# Shaping a minibinder for a pectinesterase inhibitor domain-containing protein

An arginine on one of the target's helices meets the starting binder in two ways, hydrogen-bonding to its backbone and pairing with one of its aspartates. The target is a pectinesterase inhibitor domain-containing protein, and its largely helical site also offers tyrosines, serines and acidic side chains to the 92-residue minibinder.

Target sequence: MGFNKSYLLFTVSLSFLLLSTHAISSIIAPSPSPFPTHTNTKTKTIDSIFKKALSKTQNMLKSPNPKVLDFCKSTENPTLCGDTIAPFFQGSFFDPIKALLNEVEATHNQTLKVADVIANTLNDPNTNRNAREPLDICRSRYKSIVSTIKEAVELLNQQNVVDAYYKFSSVISDQTTCEDAFVESPGAQFPFPDDSLTVYQLAGNCLAIMDEIVNSHNQFFFA

Starting binder: MKILFLTIYEKIFAVEIGGRDYAYHFKYDPEEDKVFLHILQRIKDLEGLDPQDPSSYEPVFLSELSPEERRELFEAQRAFLRLFKRLRRALA

In silico complex, binder last:
């Protein structure tokens, strides 16, 4: 017995509504920023990546741990993953839980950076009046992200990756709610789009790593 | 990426990416107004799907996906969060 008739009609109606928002999702999907910040994205992104690659190549002459590279390859942003955890793993020993905890710490540090930007913007008397309500929402959401990260670290220290994954997944919900508060506030421009994107990417890296660990129970250990 | 459906009672969000069907399981905390996502799974057969039967799903390893497919799955999480918010407003 699948759906009762009420569920089936409800689900079909929601699927139709969700399908009509498919075009909205396609419009939103090309940019995580709430405003057009990517006017020459391919050219600027390539130059930025090239400068970072040259810096990392100079650091890589000091033999970065190849397990870091393999660990990061399945993440949302493998370059960011490598940049944030490679300095902590030079040479012989690699612990996947410690590597994950370092990426979570990078997420924590970026969260605190954004929280500071929010607080400073709210304290600035010149801040656009229309931005104050979405900034208040963002302040509340970033306090929640900090609390969530602390709880996830406790669970990871106990090697409870399943519960850490579930708890940590709400970071994406909180970060998205902050961005959407600005999208829904006419006359308010989102003031930290790149730093918000970095929180999203770091949190996504953490979730990808935790998902790989949880799913590897049937595949032993990821290497 | 194509959003397939969202079920409020079974707490499933489903998408099609690269010709395959995927599901997120989720939980909503109404007091905190935040969403918790559960591990991504692949839907074996969309037409015969029983959402509450675990045998309808198989695990997904992100390392088996292309970088573009992984990016689309992460974008699908954002799309879900926005659509779920709108749906809750419409049903409240």
């Amino acid at each position: 017995m699948g759906f009762n008739k009420s569920y089936l009609l409800f689900t079909v109606s929601l699927s139709f509504l969700l399908l009509s928002t498919h075009a909205i999702s396609s419009i939103i999907a090309p940019s995580p920023s709430p405003f057009p910040t990517h006017t020459n994205t391919k050219t600027k992104t390539i130059d930025s990546i090239f400068k970072k690659a040259l810096s990392k190549t100079q650091n890589m002459l000091k033999s970065p741990n190849p397990k870091v590279l393999d660990f990061c390859k399945s993440t949302e942003n493998p370059t960011l993953c490598g940049d944030t955890i490679a300095p902590f793993f030079q040479g012989s020993f690699f612990d996947p839980i410690k590597a994950l905890l370092n990426e979570v710490e990078a997420t924590h540090n970026q969260t605190l950076k954004v929280a500071d930007v929010i607080a400073n913007t709210l304290n600035d008397p010149n801040t656009n009046r229309n931005a104050r309500e979405p900034l208040d929402i963002c302040r509340s959401r970033y306090k929640s992200i900090v609390s969530t990260i602390k709880e996830a670290v406790e669970l990871l220290n106990q090697q409870n990756v399943v519960d850490a994954y579930y708890k940590f997944s709400s970071v994406i919900s909180d970060q998205t709610t902050c961005e959407d508060a600005f999208v829904e506030s006419p006359g308010a421009q989102f003031p930290f789009p790149d730093d918000s994107l970095t929180v999203y990417q770091l949190a996504g890296n953490c979730l990808a790593i935790m998902d790989e660990i949880v799913n590897s129970h049937n595949q032993f250990f990821f290497a | 990426m194509k959003i397939l459906f969202l079920t409020i009672y079974e707490k499933i969000f489903a998408v099609e990416i690269g010709g395959r069907d995927y599901a997120y399981h989720f939980k909503y905390d109404p007091e905190e107004d935040k969403v918790f996502l559960h591990i991504l799974q692949r839907i074996k057969d969309l037409e015969g799907l029983d959402p509450q039967d675990p045998s309808s799903y198989e695990p997904v390893f992100l390392s088996e996906l292309s970088p573009e497919e992984r990016r689309e799955l992460f974008e699908a999480q954002r799309a879900f969060l926005r659509l779920f918010k709108r749906l809750r407003r419409a049903l409240a």

All interfaces here are modelled, and their effects on binding are predicted rather than measured. Each trial edits the working design, the best variant so far, and is compared with it.

## The central strand, its loop and the helix

Problem 1. The binder's loop residue Ile39 rests against target Tyr165 and Val214. What does I39P do?

Solution. I39P is strongly favored by the calculation and enters the working design. Proline touches the same two residues, but the pose shifts. Binder Leu37 settles against target Ser169, Pro67 reaches target Lys73, and Lys85 pairs with target Asp180, while Ser63 loses a hydrogen bond to target Glu212. The gain may come from this repositioning, which need not mean that the position requires proline.

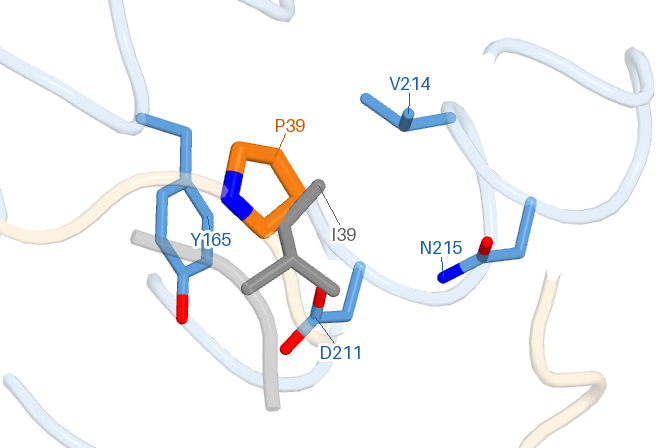
I39P is shown with target Tyr165, Asp211, Val214 and Asn215, with the old side chain gray, the new one orange and target residues blue. Dashes in these pictures mark polar contacts in a single prediction; the text goes by what most predictions agree on, which may be fewer bonds.

Problem 2. How does the binder fare with the strand edits K34A+Q41L?

Solution. The pair underperforms badly in silico and is dropped. Binder Lys34 hydrogen-bonds to target Ser144, lies against Ser170 and forms a salt bridge with Asp174, whereas alanine only skims that surface. Binder Gln41 has just faint contacts to lose. Removing lysine's reach and charge is the likelier cause, though the edits are not tested separately.

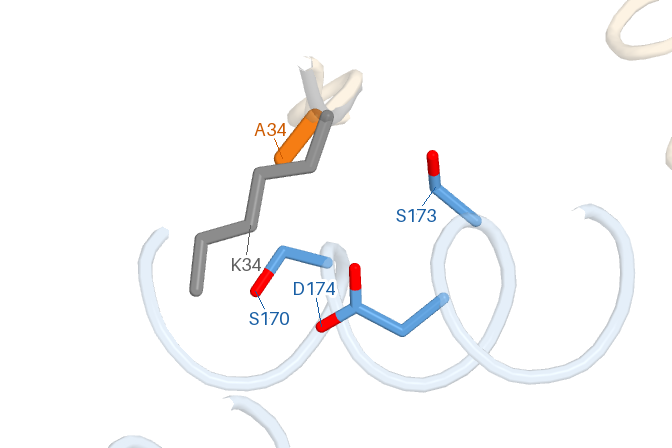
K34A is shown with target Ser170, Ser173 and Asp174, with the old binder laid onto the new pose.

Problem 3. What follows from R78K in the binder's helix?

Solution. R78K leaves the ranking about level, so arginine stays. Lysine keeps the hydrogen bonds to target Gln175 and Thr176, the salt bridge with Glu179 and the contact with Tyr200, to which it adds a backbone hydrogen bond. Either long, positive side chain seems to suit this patch.

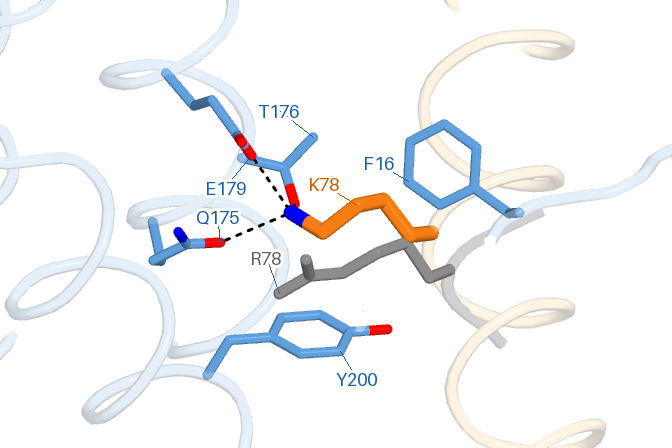
R78K is shown among target Gln175, Thr176, Glu179 and Tyr200.

Problem 4. How does the strand edit Q41M compare?

Solution. The calculation is indifferent to Q41M, and it is not kept. Glutamine grazes target Phe220 and Phe221, and methionine grazes only Phe221. There is probably too little contact for a more hydrophobic side chain to matter.

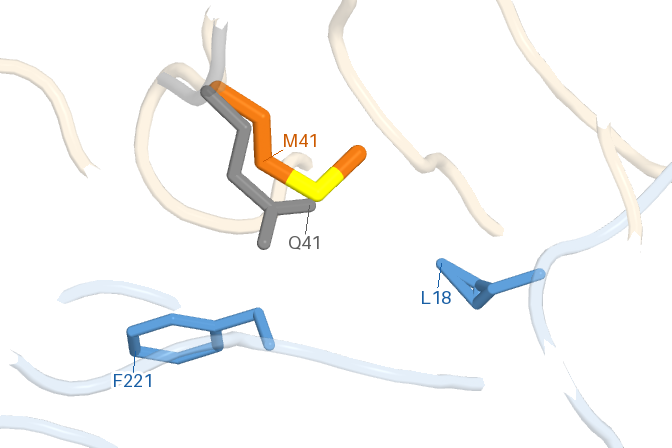
Q41M is shown with target Leu18 and Phe221, with the old binder overlaid on the new pose.

Problem 5. What happens when L62A+R82L alters a loop and the helix together?

Solution. The calculation disfavors the pair, and the working design stands. Binder Leu62 touches target Asp211, while alanine touches Glu212 instead. Leucine at binder position 82 still meets target Thr176 but cannot replace arginine's salt bridges with Glu179 and Asp180. New bridges from binder Arg86 to target Asp180 and Glu184 apparently do not compensate. Either the lost charge or the smaller loop residue could be responsible.

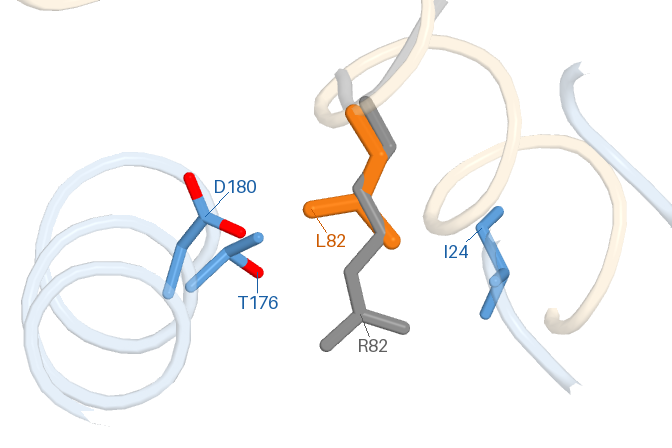
R82L is shown with target Ile24, Thr176 and Asp180, with the old binder superimposed on the new pose.

## The rim and the tyrosine patch

Problem 6. E58D shortens an acidic side chain in a binder loop. What is the effect?

Solution. E58D performs about the same in silico and is set aside. Glutamate only brushes target Phe220, and aspartate has no lasting contact, so little seems to be at stake.

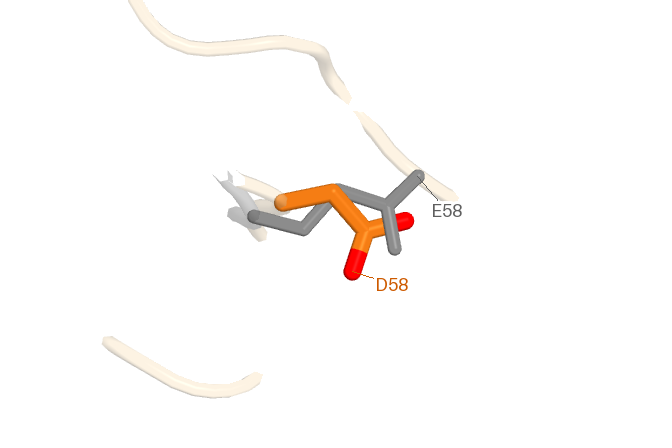
E58D is shown with the old binder laid onto the new pose and no target residue near enough to draw.

Problem 7. Y24Q swaps a ring for an amide on a binder strand. How does it rank?

Solution. Y24Q is neither favored nor disfavored, and tyrosine remains. Glutamine turns a glancing contact with target Tyr165 into a hydrogen bond. Meanwhile, binder Lys85 trades its salt bridges with target Asp180 and Glu184 for a hydrogen bond to Thr177, and binder Arg78 loses its bond to target Gln175. The gains and losses may cancel.

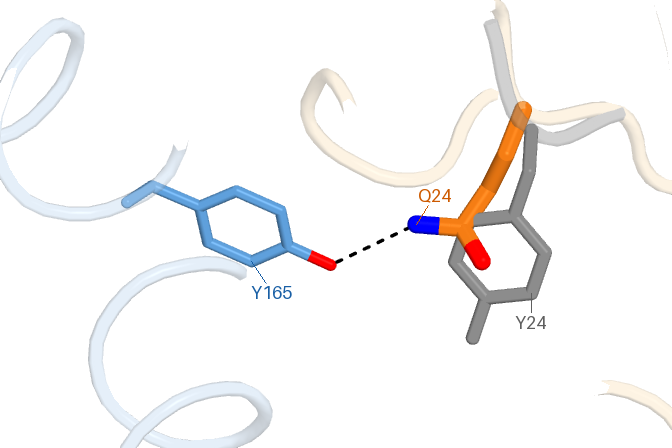
Y24Q is shown beside target Tyr165, with the old binder overlaid on the new pose.

Problem 8. What do the loop edits H38V+Q52F bring?

Solution. Together they underperform in silico and are discarded. Binder His38 lies against target Tyr166 and Phe221, whereas valine scarcely reaches Tyr165 and Tyr166. Phenylalanine at binder position 52 loses glutamine's faint touch on target Phe222. Histidine's ring plausibly suits its aromatic neighbors, but the second edit and a shifted pose cloud the attribution.

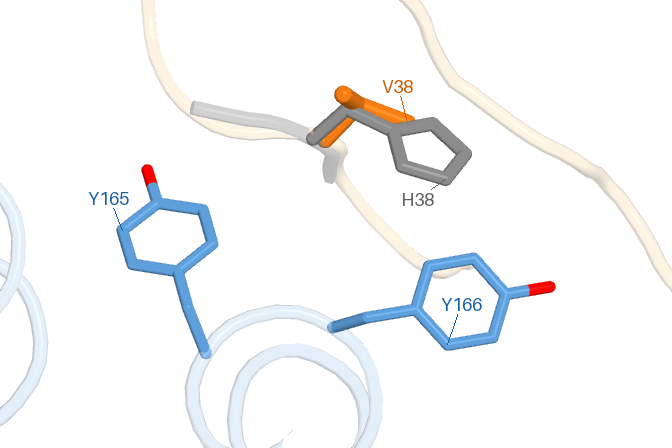
H38V is shown with target Tyr165 and Tyr166, with the old binder superimposed on the new pose.

Problem 9. E32Q+L40P removes a charge from one binder loop and puts proline in another. What results?

Solution. This variant outperforms the working design in silico and replaces it. Binder residue 32 keeps its backbone hydrogen bond to target Arg141. Residue 40 stays peripheral, brushing target Tyr165 and Asp211 instead of Asp211 and Asn215. As the pose shifts, binder Arg70 bonds to the backbone of target Lys73 and Phe74 meets target Ile172, though Leu37 and Pro67 each lose a contact. Proline may help by restricting the loop, but neither edit can be credited from this trial.

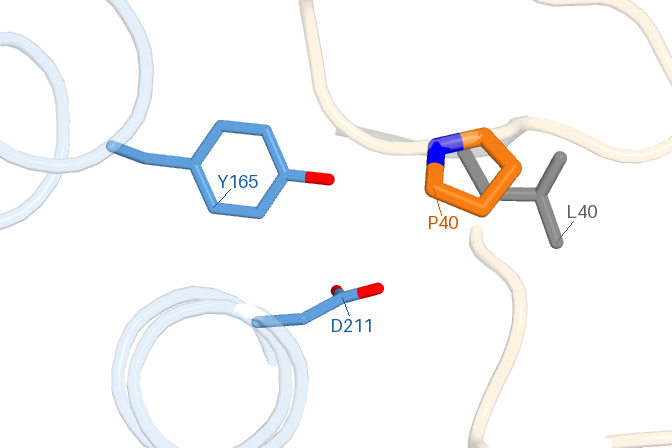
L40P is shown with target Tyr165 and Asp211, with the old binder laid onto the new pose.

## The helix face and the flanking loops

Problem 10. How does the binder's helix respond to R70W+L81M?

Solution. R70W+L81M is disfavored by the calculation and is not adopted. Tryptophan keeps contact with target Ser74 and reaches Asp211, but gives up the hydrogen bond to Lys73. Methionine retains target Ile172 and Ser173 while losing Thr176. Branched leucine may fit better, or the bulky tryptophan may disturb the pose.

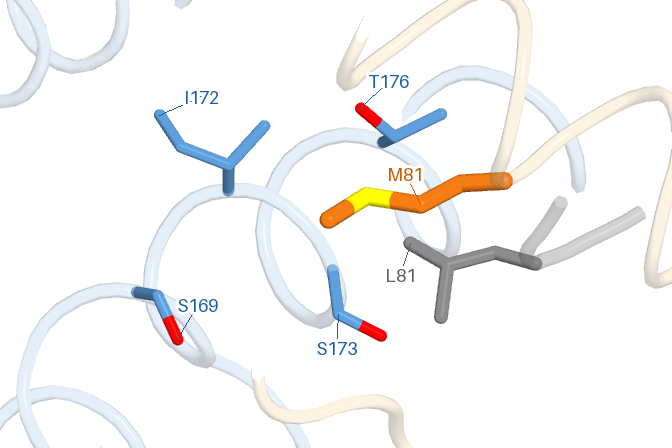
L81M is shown among target Ser169, Ile172, Ser173 and Thr176.

Problem 11. P39I+Q77R restores the loop's isoleucine and adds a positive charge to the helix. How does it fare?

Solution. The calculation favors this pair, and both edits are carried forward. Binder Gln77 only grazes target Ile172 and Leu207, whereas arginine forms a salt bridge with Glu76. Binder Ile39 keeps proline's current contacts with target Tyr165 and Asp211 and adds Val214. Elsewhere, binder Lys34 gains a hydrogen bond to target Thr148, while binder Phe74 loses some packing. The new charge pair is a plausible contributor, though it is not isolated. Proline at 39 is evidently dispensable here, perhaps because Pro40 now constrains the binder's loop.

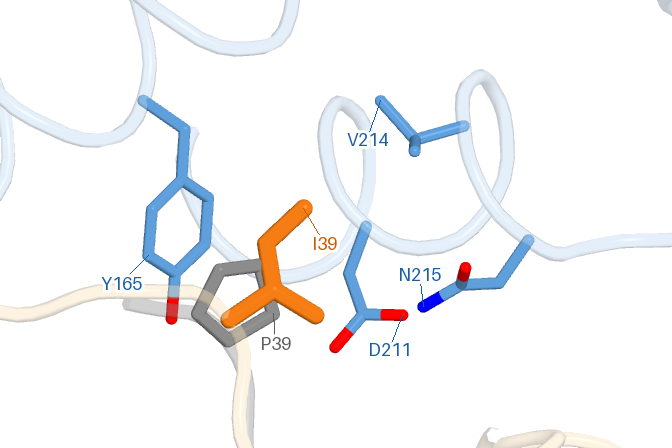
P39I is shown with target Tyr165, Asp211, Val214 and Asn215.

Problem 12. What does the helix edit R70L do alone?

Solution. R70L roughly ties in silico, and arginine is retained. Leucine still touches target Ser74 but lacks the bond to Lys73. That bond therefore seems optional, and its loss alone is unlikely to explain trial 10.

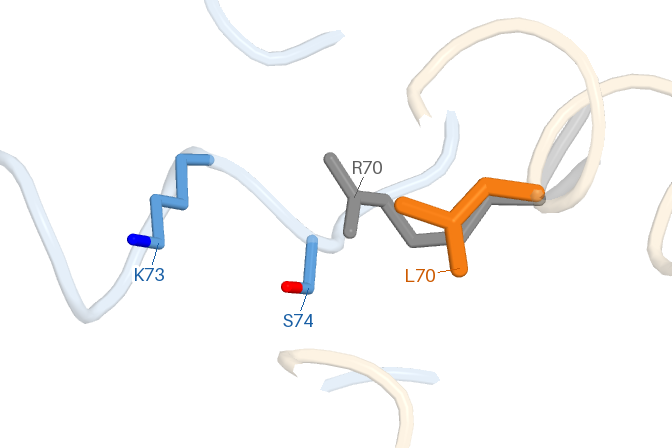
R70L is shown beside target Lys73 and Ser74.

Problem 13. How does T7S+Q32E, in a binder strand and loop, compare?

Solution. The pair makes little difference to the calculation and is left out. Serine loses threonine's slight contact with target Leu8. Binder residue 32 bonds to target Arg141 through its backbone, which either side chain allows. This tolerance hints that L40P matters more than E32Q in trial 9.

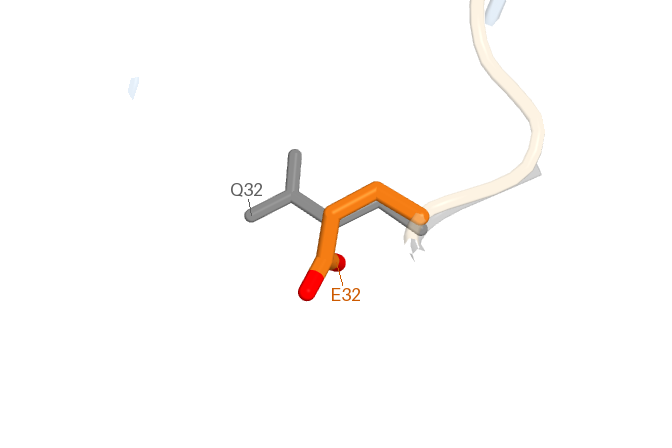
Q32E is shown with no target residue close enough to draw.

Problem 14. What comes of the helix edits E72Q+R78K?

Solution. They perform on a par with the working design in silico, so neither is kept. Binder position 72 makes no lasting target contact in either form. Binder Lys78 misses target Thr176 this time but keeps Gln175, Glu179 and Tyr200, again suggesting that lysine can stand in for arginine.

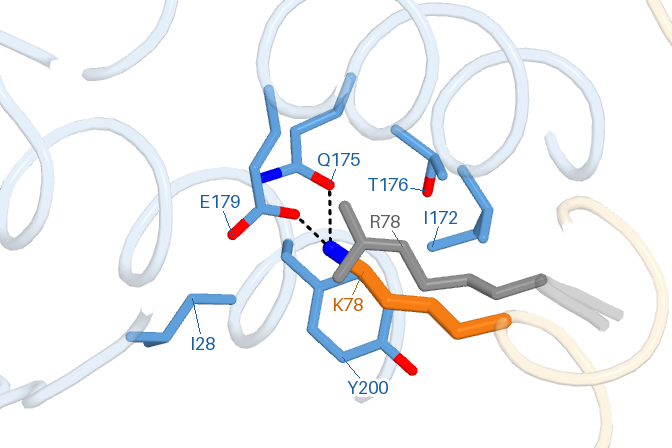
R78K is shown with target Ile172, Gln175, Thr176, Glu179 and Tyr200.

Problem 15. F61N makes a binder loop residue smaller and polar. What is the outcome?

Solution. The calculation shows no clear preference, and phenylalanine stays. Its ring leans on target Asn215, while asparagine merely skims Glu212 and Ser216. The ring's contact apparently contributes little.

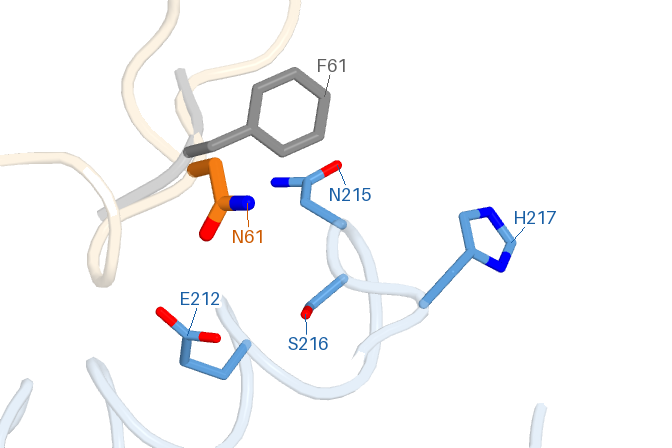
F61N is shown with target Glu212, Asn215, Ser216 and His217.

## The whole interface

The best design overall differs from the start by E32Q+L40P+Q77R. It far outperforms the start in silico, and its interface is predicted with confidence.

Final binder: MKILFLTIYEKIFAVEIGGRDYAYHFKYDPEQDKVFLHIPQRIKDLEGLDPQDPSSYEPVFLSELSPEERRELFEARRAFLRLFKRLRRALA

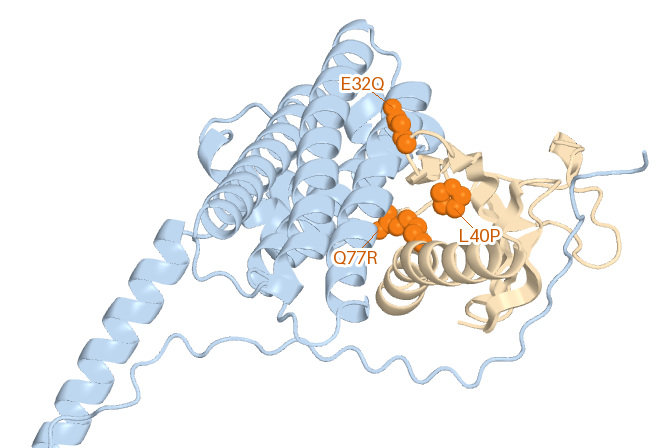
The final complex is shown with the target pale blue, the binder pale orange and side chains that differ from the start as orange spheres.

The predictions favor a binder strand whose backbone bonds to target Arg141, Ser169 and Ser173, with a long, positive side chain at 34 reaching target Asp174. Rings at binder positions 36 and 38 cover target Tyr166, and a nonpolar residue at 39 meets target Tyr165. Every favored variant has proline at 39, 40 or both.

Along the binder's helix, the preferred pattern is positive charge facing the target's acids: position 77 with Glu76, 78 (arginine or lysine) with Glu179, and 82, 85 and 89 with the stretch from Glu179 to Glu184. Binder Phe74, Leu81 and the loop's Leu62 supply nonpolar packing. Several of these positions are never varied, so their roles rest on modelled contacts alone.

The calculations argue against stripping the charge from binder position 34 or 82, shrinking 38 or 62, and combining tryptophan at 70 with methionine at 81, although each warning comes from paired edits. The single edits tried at 24, 41, 58, 61 and 70 leave predicted binding about the same.